Nanobody side chains at the surface of a PemK-like toxin

An arginine projects from a helix of the target, placing a positive charge beside a largely hydrophobic surface that runs onto the neighbouring strands. The target is a PemK-like, MazF-like toxin of a type II toxin-antitoxin system from Alphaproteobacteria, and the binder is a nanobody of 118 residues. All structures and effects on binding described here are computed from predicted complexes rather than measured.

Target sequence: MTKPKIGDIWRYPYLWKREADAGEEGGRKPRPTALSAVVPVSAKSTLLYLLPITGTEPTKDQNALEIPATEIRRAGLSEYKRLWIIFDEYNRDELEASFYFEPNAGIGAFSKAFLKVMSMRFAQAIREQRASLVNRQD

Starting binder: ELQLVESGGGLVQAGGSLTVSCAASGFTFDVDISHWSRQAPGKERELVATIIDGAFIEYADTVKGRFTISRDNAKNTLYLQMNSLKPEDTAMYYCARLRLLPPPKTYWGQGTQVTVSG

Predicted starting complex, target first:
Amino acid sequence: MTKPKIGDIWRYPYLWKREADAGEEGGRKPRPTALSAVVPVSAKSTLLYLLPITGTEPTKDQNALEIPATEIRRAGLSEYKRLWIIFDEYNRDELEASFYFEPNAGIGAFSKAFLKVMSMRFAQAIREQRASLVNRQD
Amino acid sequence: ELQLVESGGGLVQAGGSLTVSCAASGFTFDVDISHWSRQAPGKERELVATIIDGAFIEYADTVKGRFTISRDNAKNTLYLQMNSLKPEDTAMYYCARLRLLPPPKTYWGQGTQVTVSG
């Protein structure tokens, strides 16, 4: 089982904020997600912070970053032509206790350079209080 | 160089209050994800409270309503105010701060002991 790291991309049943607000508890289908933070609490407890990746072109009001084609290929996402990371929301889960995080669902990883860009955008979204958390550990 | 130091632990009677602190030195965090965790004798370390850049706060069910996490950005210090303490709150309390600006990195403290008697 590969240990998840920041910048890794995992197939994960991401729960959108609107779905959570409507009372849904599981994501609809697994989709590529980016690990934006990984926080080990103990040997048996690791917090995962996941950003959604979408193939649907974002609206003007969404806080999005298009993934360069070179990064799409590098990360094992070549089945997709265009992808965006959305920074308006994120999921938090716990690796060891998750019903949703599958240990063998890793897809690939971004380069260090693109991870830096993604991390800056995530930090900015949090600083501006524009990123909504959906906690998967209720 | 960059260090987190917890302080403020000690012995307190059940029903009492105590504040533990986690001061960062050598660097000022711009944006971080911070938490307190605790480890009681013979148990696994458990998450107690999380604060994300002062906007989002979440508590473990066992401490909700009794504990308050906060940040003082001017002092670069994370706090945990503990009220209505119970003997089962006895533990080593640890802080952690994840710097989100690249390169992202988690920093850990050494812990401060809280002992609740009675």

Residues are numbered sequentially along each chain, without an antibody scheme. The arginine, Arg127, faces the binder's CDR1 loop, while CDR2, CDR3 and the framework cover adjoining parts of the site. Each mutant is made from, and compared with, the best design so far, called the parent sequence.

The first mutant, Thr106Val, alters a CDR3 threonine that grazes the target's Val38 and Val39. The edit produces equivalent predicted binding and is not kept. Valine makes the same faint contact, suggesting that the threonine hydroxyl contributes little.

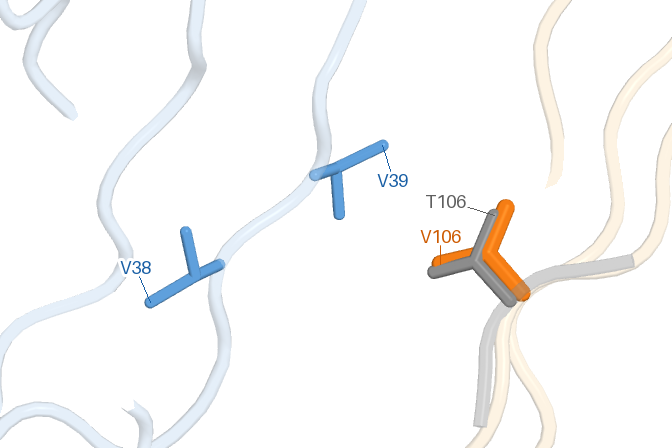
Thr106Val beside target Val38 and Val39, with the old side chain gray, the new one orange and target residues blue. Dashes in these pictures mark polar contacts in a single prediction; the discussion ignores those that don't recur across predictions.

Asp30Tyr replaces the CDR1 aspartate that forms a salt bridge with target Arg127. Against the parent sequence, this mutant loses on predicted affinity. Its pose is uncertain, but removing the negative charge opposite the arginine is a likely cause.

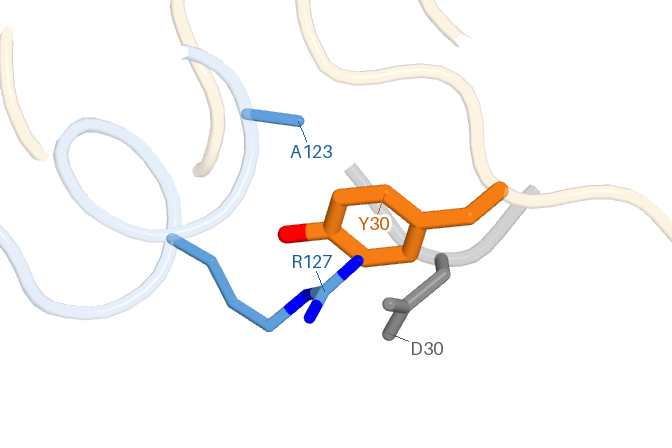
Asp30Tyr with target Ala123 and Arg127.

Thr106Gln returns to the threonine lying loosely against target Val38 and Val39. This form is predicted to grip the target far more tightly, and it becomes the parent sequence. Glutamine hydrogen-bonds to the backbone of target Pro40, probably because it has a reach that threonine and valine lack. The gain comes despite lost packing of binder Ala55 with target Gln129 and binder Leu98 with target Val39.

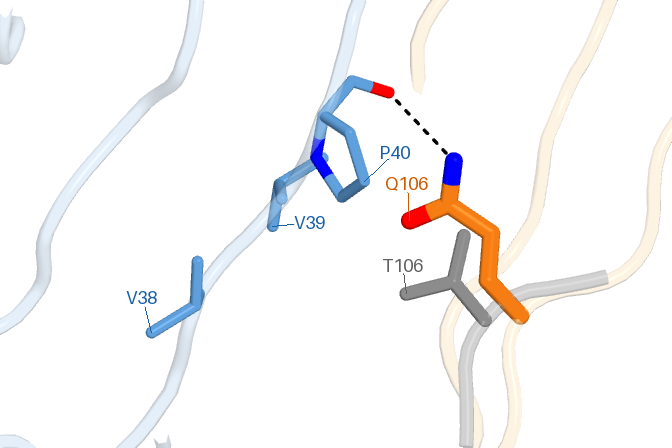
Thr106Gln with target Val38, Val39 and Pro40.

Ile33Tyr changes a CDR1 isoleucine that rests against target Tyr49. Following this edit, the binder is expected to bind far less tightly. No reliable pose emerges, though a phenol ring may simply be too bulky for the space.

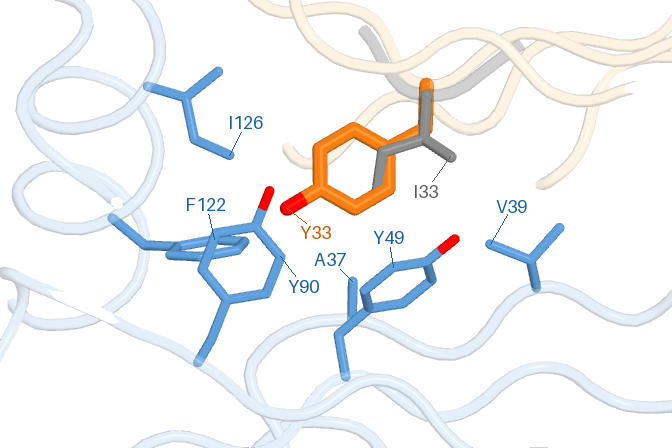
Ile33Tyr, overlaid on the earlier design's pose, among target Val39, Tyr49, Tyr90 and Phe122.

The next mutant combines Ile33Val, at the same contact with Tyr49, and Leu101Phe, where a CDR3 leucine meets target Ala123. Together they produce far looser predicted binding. The complex cannot be placed with confidence, and this mutant alone cannot divide the blame.

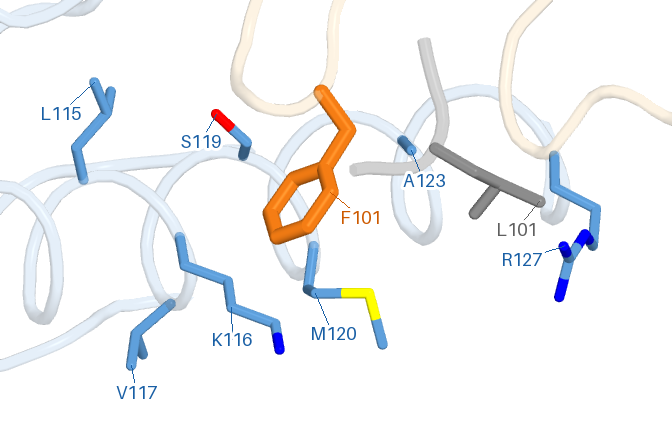
Leu101Phe, overlaid on the earlier design's pose, near target Ser119, Met120 and Ala123.

Phe56Arg replaces a CDR2 ring lying against target Leu133. The mutant wins on predicted affinity, and the edit is carried forward. Arginine only brushes Leu133, so the contacts do not explain the gain, although a long polar side chain may suit this spot better than a hydrophobic one.

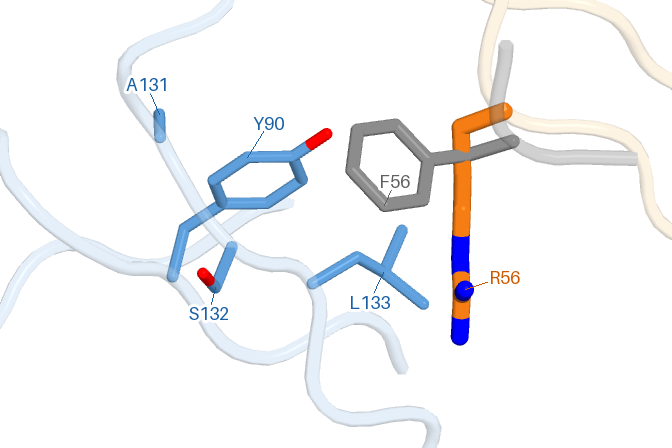
Phe56Arg with target Tyr90, Ala131, Ser132 and Leu133.

Ile33Val now comes alone, at an isoleucine that touches target Val39 and Tyr49 in the current parent sequence. The valine form is computed to grip far less tightly. Its pose is unresolved, but with the tyrosine result it suggests a close fit that tolerates neither shrinking nor enlargement. Valine could therefore account for the earlier double mutant, leaving the effect of Leu101Phe unknown.

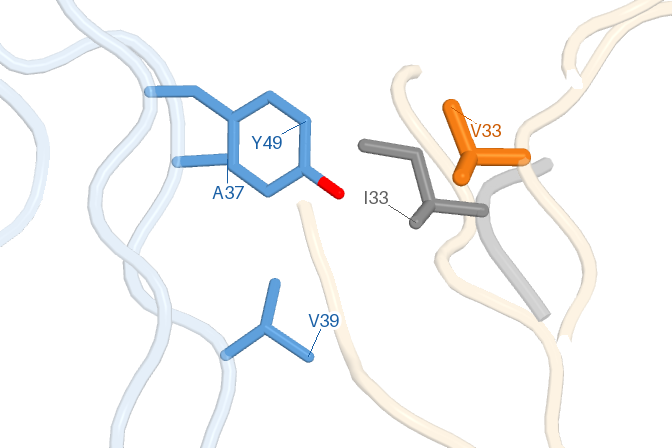
Ile33Val with target Ala37, Val39 and Tyr49.

Ile52Tyr alters a CDR2 isoleucine nestled among target Tyr49, Tyr90 and Ile126. After this edit, the binder is predicted to bind much less tightly. Tyrosine still meets Tyr49 and Ile126 and hydrogen-bonds to target Tyr49 and Arg92. However, the Tyr90 contact disappears, as does the hydrogen bond from binder Thr50 to Arg92, among other shifts. The ring seems to disturb more than its new bonds repay.

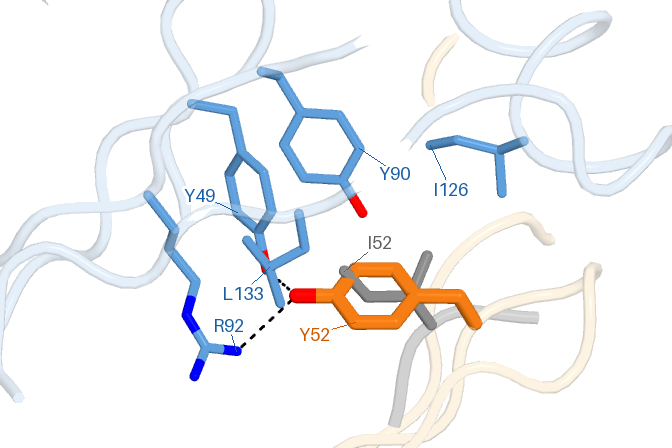
Ile52Tyr with target Tyr49, Tyr90, Arg92 and Ile126.

Arg56Leu exchanges the arginine that skims target Leu133. Compared with the parent sequence, it produces far looser modelled binding. Leucine settles against target Tyr90 and Ile126, while binder Ile52 loses Tyr90 and binder Val31 loses Arg127. Leucine may be competing for a surface that Ile52 already serves.

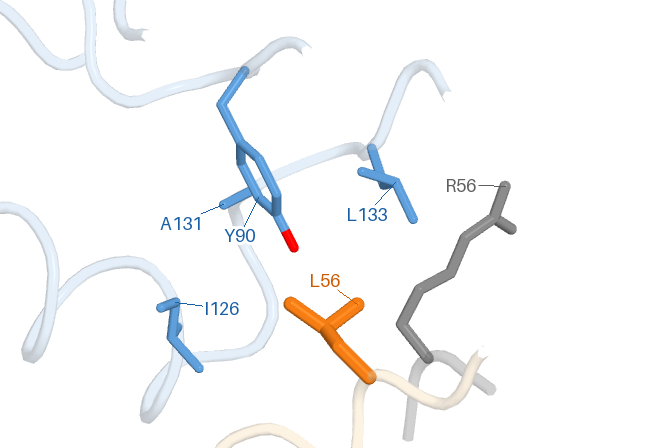
Arg56Leu with target Tyr90, Ile126, Ala131 and Leu133.

Asp53Gly and Pro104Phe come together, replacing a CDR2 aspartate against target Ile126 and a CDR3 proline against target Ile6. This mutant wins on computed affinity, and both edits join the parent sequence. Glycine has only slight contact with target Ile126 and Gln129, while phenylalanine spans Ile6, Leu115 and Ser119, and binder Pro102 leaves Ser119 and Met120. Wider hydrophobic coverage could help, as could removing a charge beside Ile126, but neither edit is tested alone.

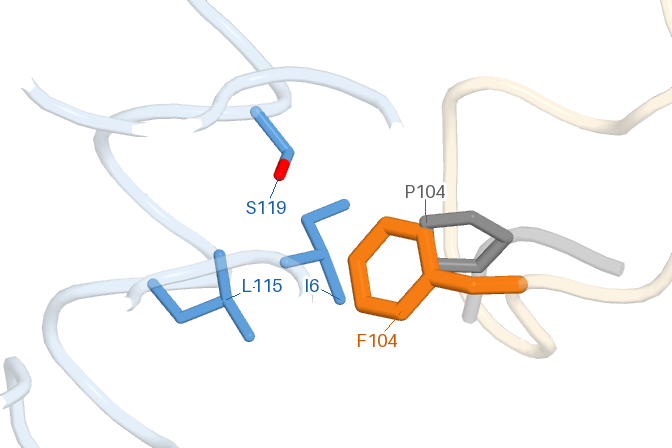
Pro104Phe with target Ile6, Leu115 and Ser119.

Asp30Glu and Gly53Pro alter the salt bridge partner of target Arg127 and the glycine near target Ile126 and Gln129. Following these edits, the binder is expected to bind less tightly. Glutamate keeps the salt bridge and proline presses on Ile126, but binder Thr50 loses its hydrogen bond to Arg92. A stiffened CDR2 or the longer acid might be responsible.

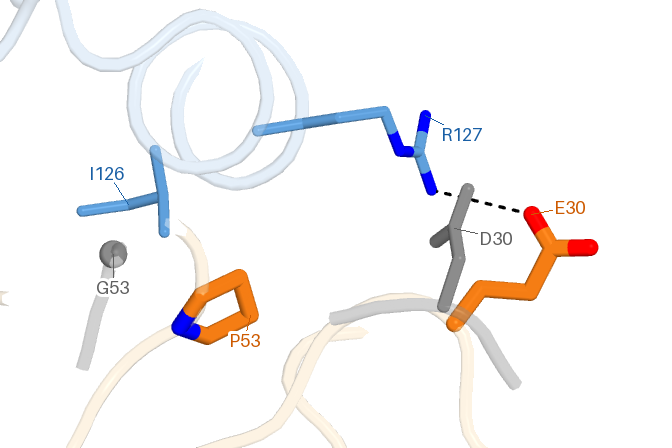
Asp30Glu and Gly53Pro with target Ile126 and Arg127.

Leu98Asn changes a CDR3 leucine in contact with target Val39. It produces about equivalent predicted binding, and leucine stays. Asparagine maintains the contact, so a hydrophobic side chain appears optional here.

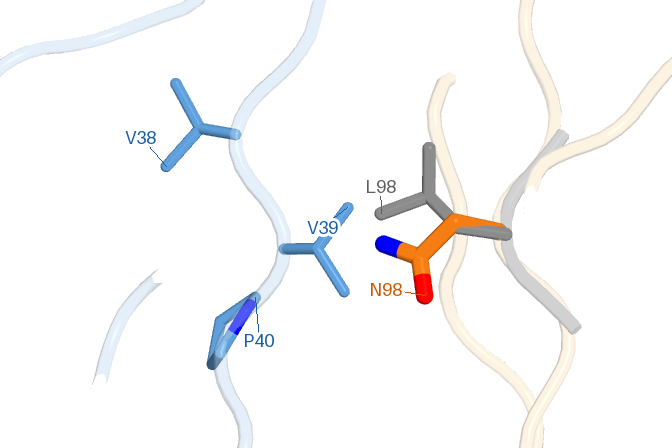
Leu98Asn with target Val38, Val39 and Pro40.

Leu101Pro replaces the leucine now lying across Ser119, Met120 and Ala123 of the target helix. Against the parent sequence, the mutant loses on predicted affinity. Proline retains Met120 and Ala123 but misses Ser119, and binder Leu98 parts from Val39. Shorter reach or a constrained loop could explain the loss.

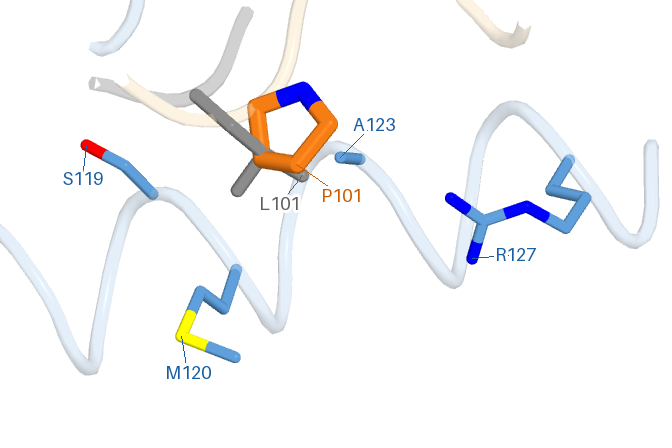
Leu101Pro with target Ser119, Met120, Ala123 and Arg127.

Ile52Met revisits the isoleucine, now surrounded by target Tyr49, Tyr90, Phe122 and Ile126. The methionine form is modelled to grip about as tightly, and the parent sequence is unchanged. Methionine touches the same residues, presumably because a flexible hydrophobic chain adapts where tyrosine's rigid ring cannot.

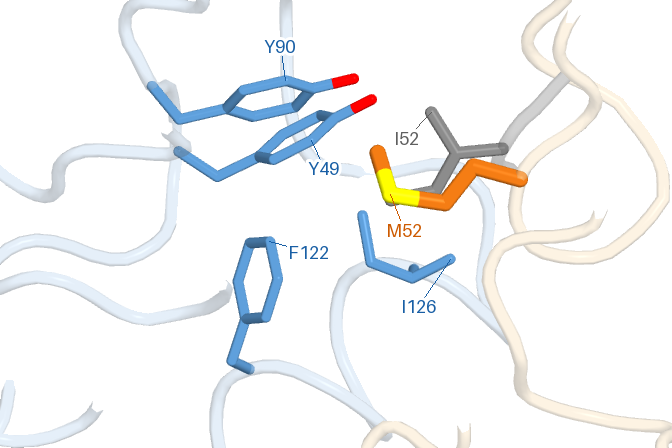
Ile52Met with target Tyr49, Tyr90, Phe122 and Ile126.

Ile52Asn and Gln106Trp change that same isoleucine and the glutamine bonded to the backbone of target Pro40. With both edits, the binder is predicted to bind far less tightly. There is no dependable pose to inspect. A polar amide in the hydrophobic cluster and the loss of glutamine's hydrogen bond are both plausible causes.

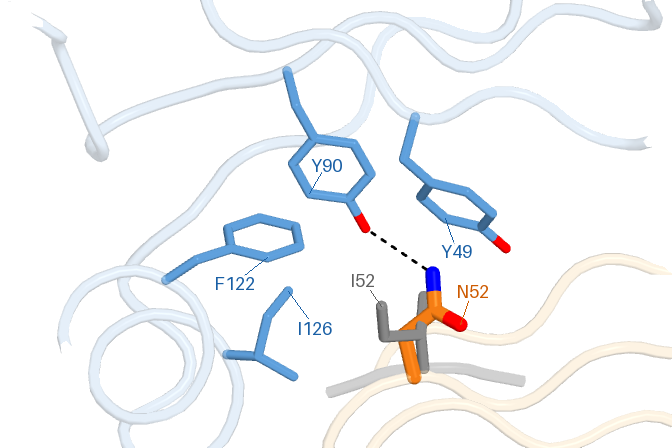
Ile52Asn with target Tyr49, Tyr90, Phe122 and Ile126.

The best design overall carries Asp53Gly, Phe56Arg, Pro104Phe and Thr106Gln, and its predicted binding is far better than that of the starting binder.

Final binder: ELQLVESGGGLVQAGGSLTVSCAASGFTFDVDISHWSRQAPGKERELVATIIGGARIEYADTVKGRFTISRDNAKNTLYLQMNSLKPEDTAMYYCARLRLLPPFKQYWGQGTQVTVSG

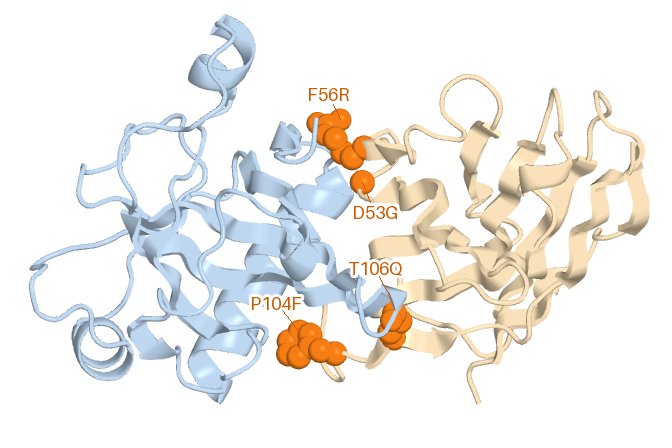
The final complex, with the target pale blue, the binder pale orange and side chains that differ from the start as orange spheres.

Against this target, the predictions favor closely fitted hydrophobic side chains at the heart of the interface: isoleucine at binder position 33 against Val39 and Tyr49, and isoleucine or methionine at 52 among the target's aromatics and Ile126. Along the target helix they favor leucine at binder position 101 and phenylalanine at 104, the latter supported only together with glycine at 53.

Around these, they favor polar partners: aspartate at 30 for target Arg127, glutamine at 106 for the Pro40 backbone, and arginine at 56, which hydrogen-bonds to the backbone of target Ala131 in the final model. Position 98 accepts leucine or asparagine. The predictions disfavor tyrosine at 30, 33 or 52, valine at 33, leucine at 56 and proline at 101. They also suggest preserving the bond from binder Thr50 to target Arg92, whose loss accompanies weaker predicted binding even when new contacts form.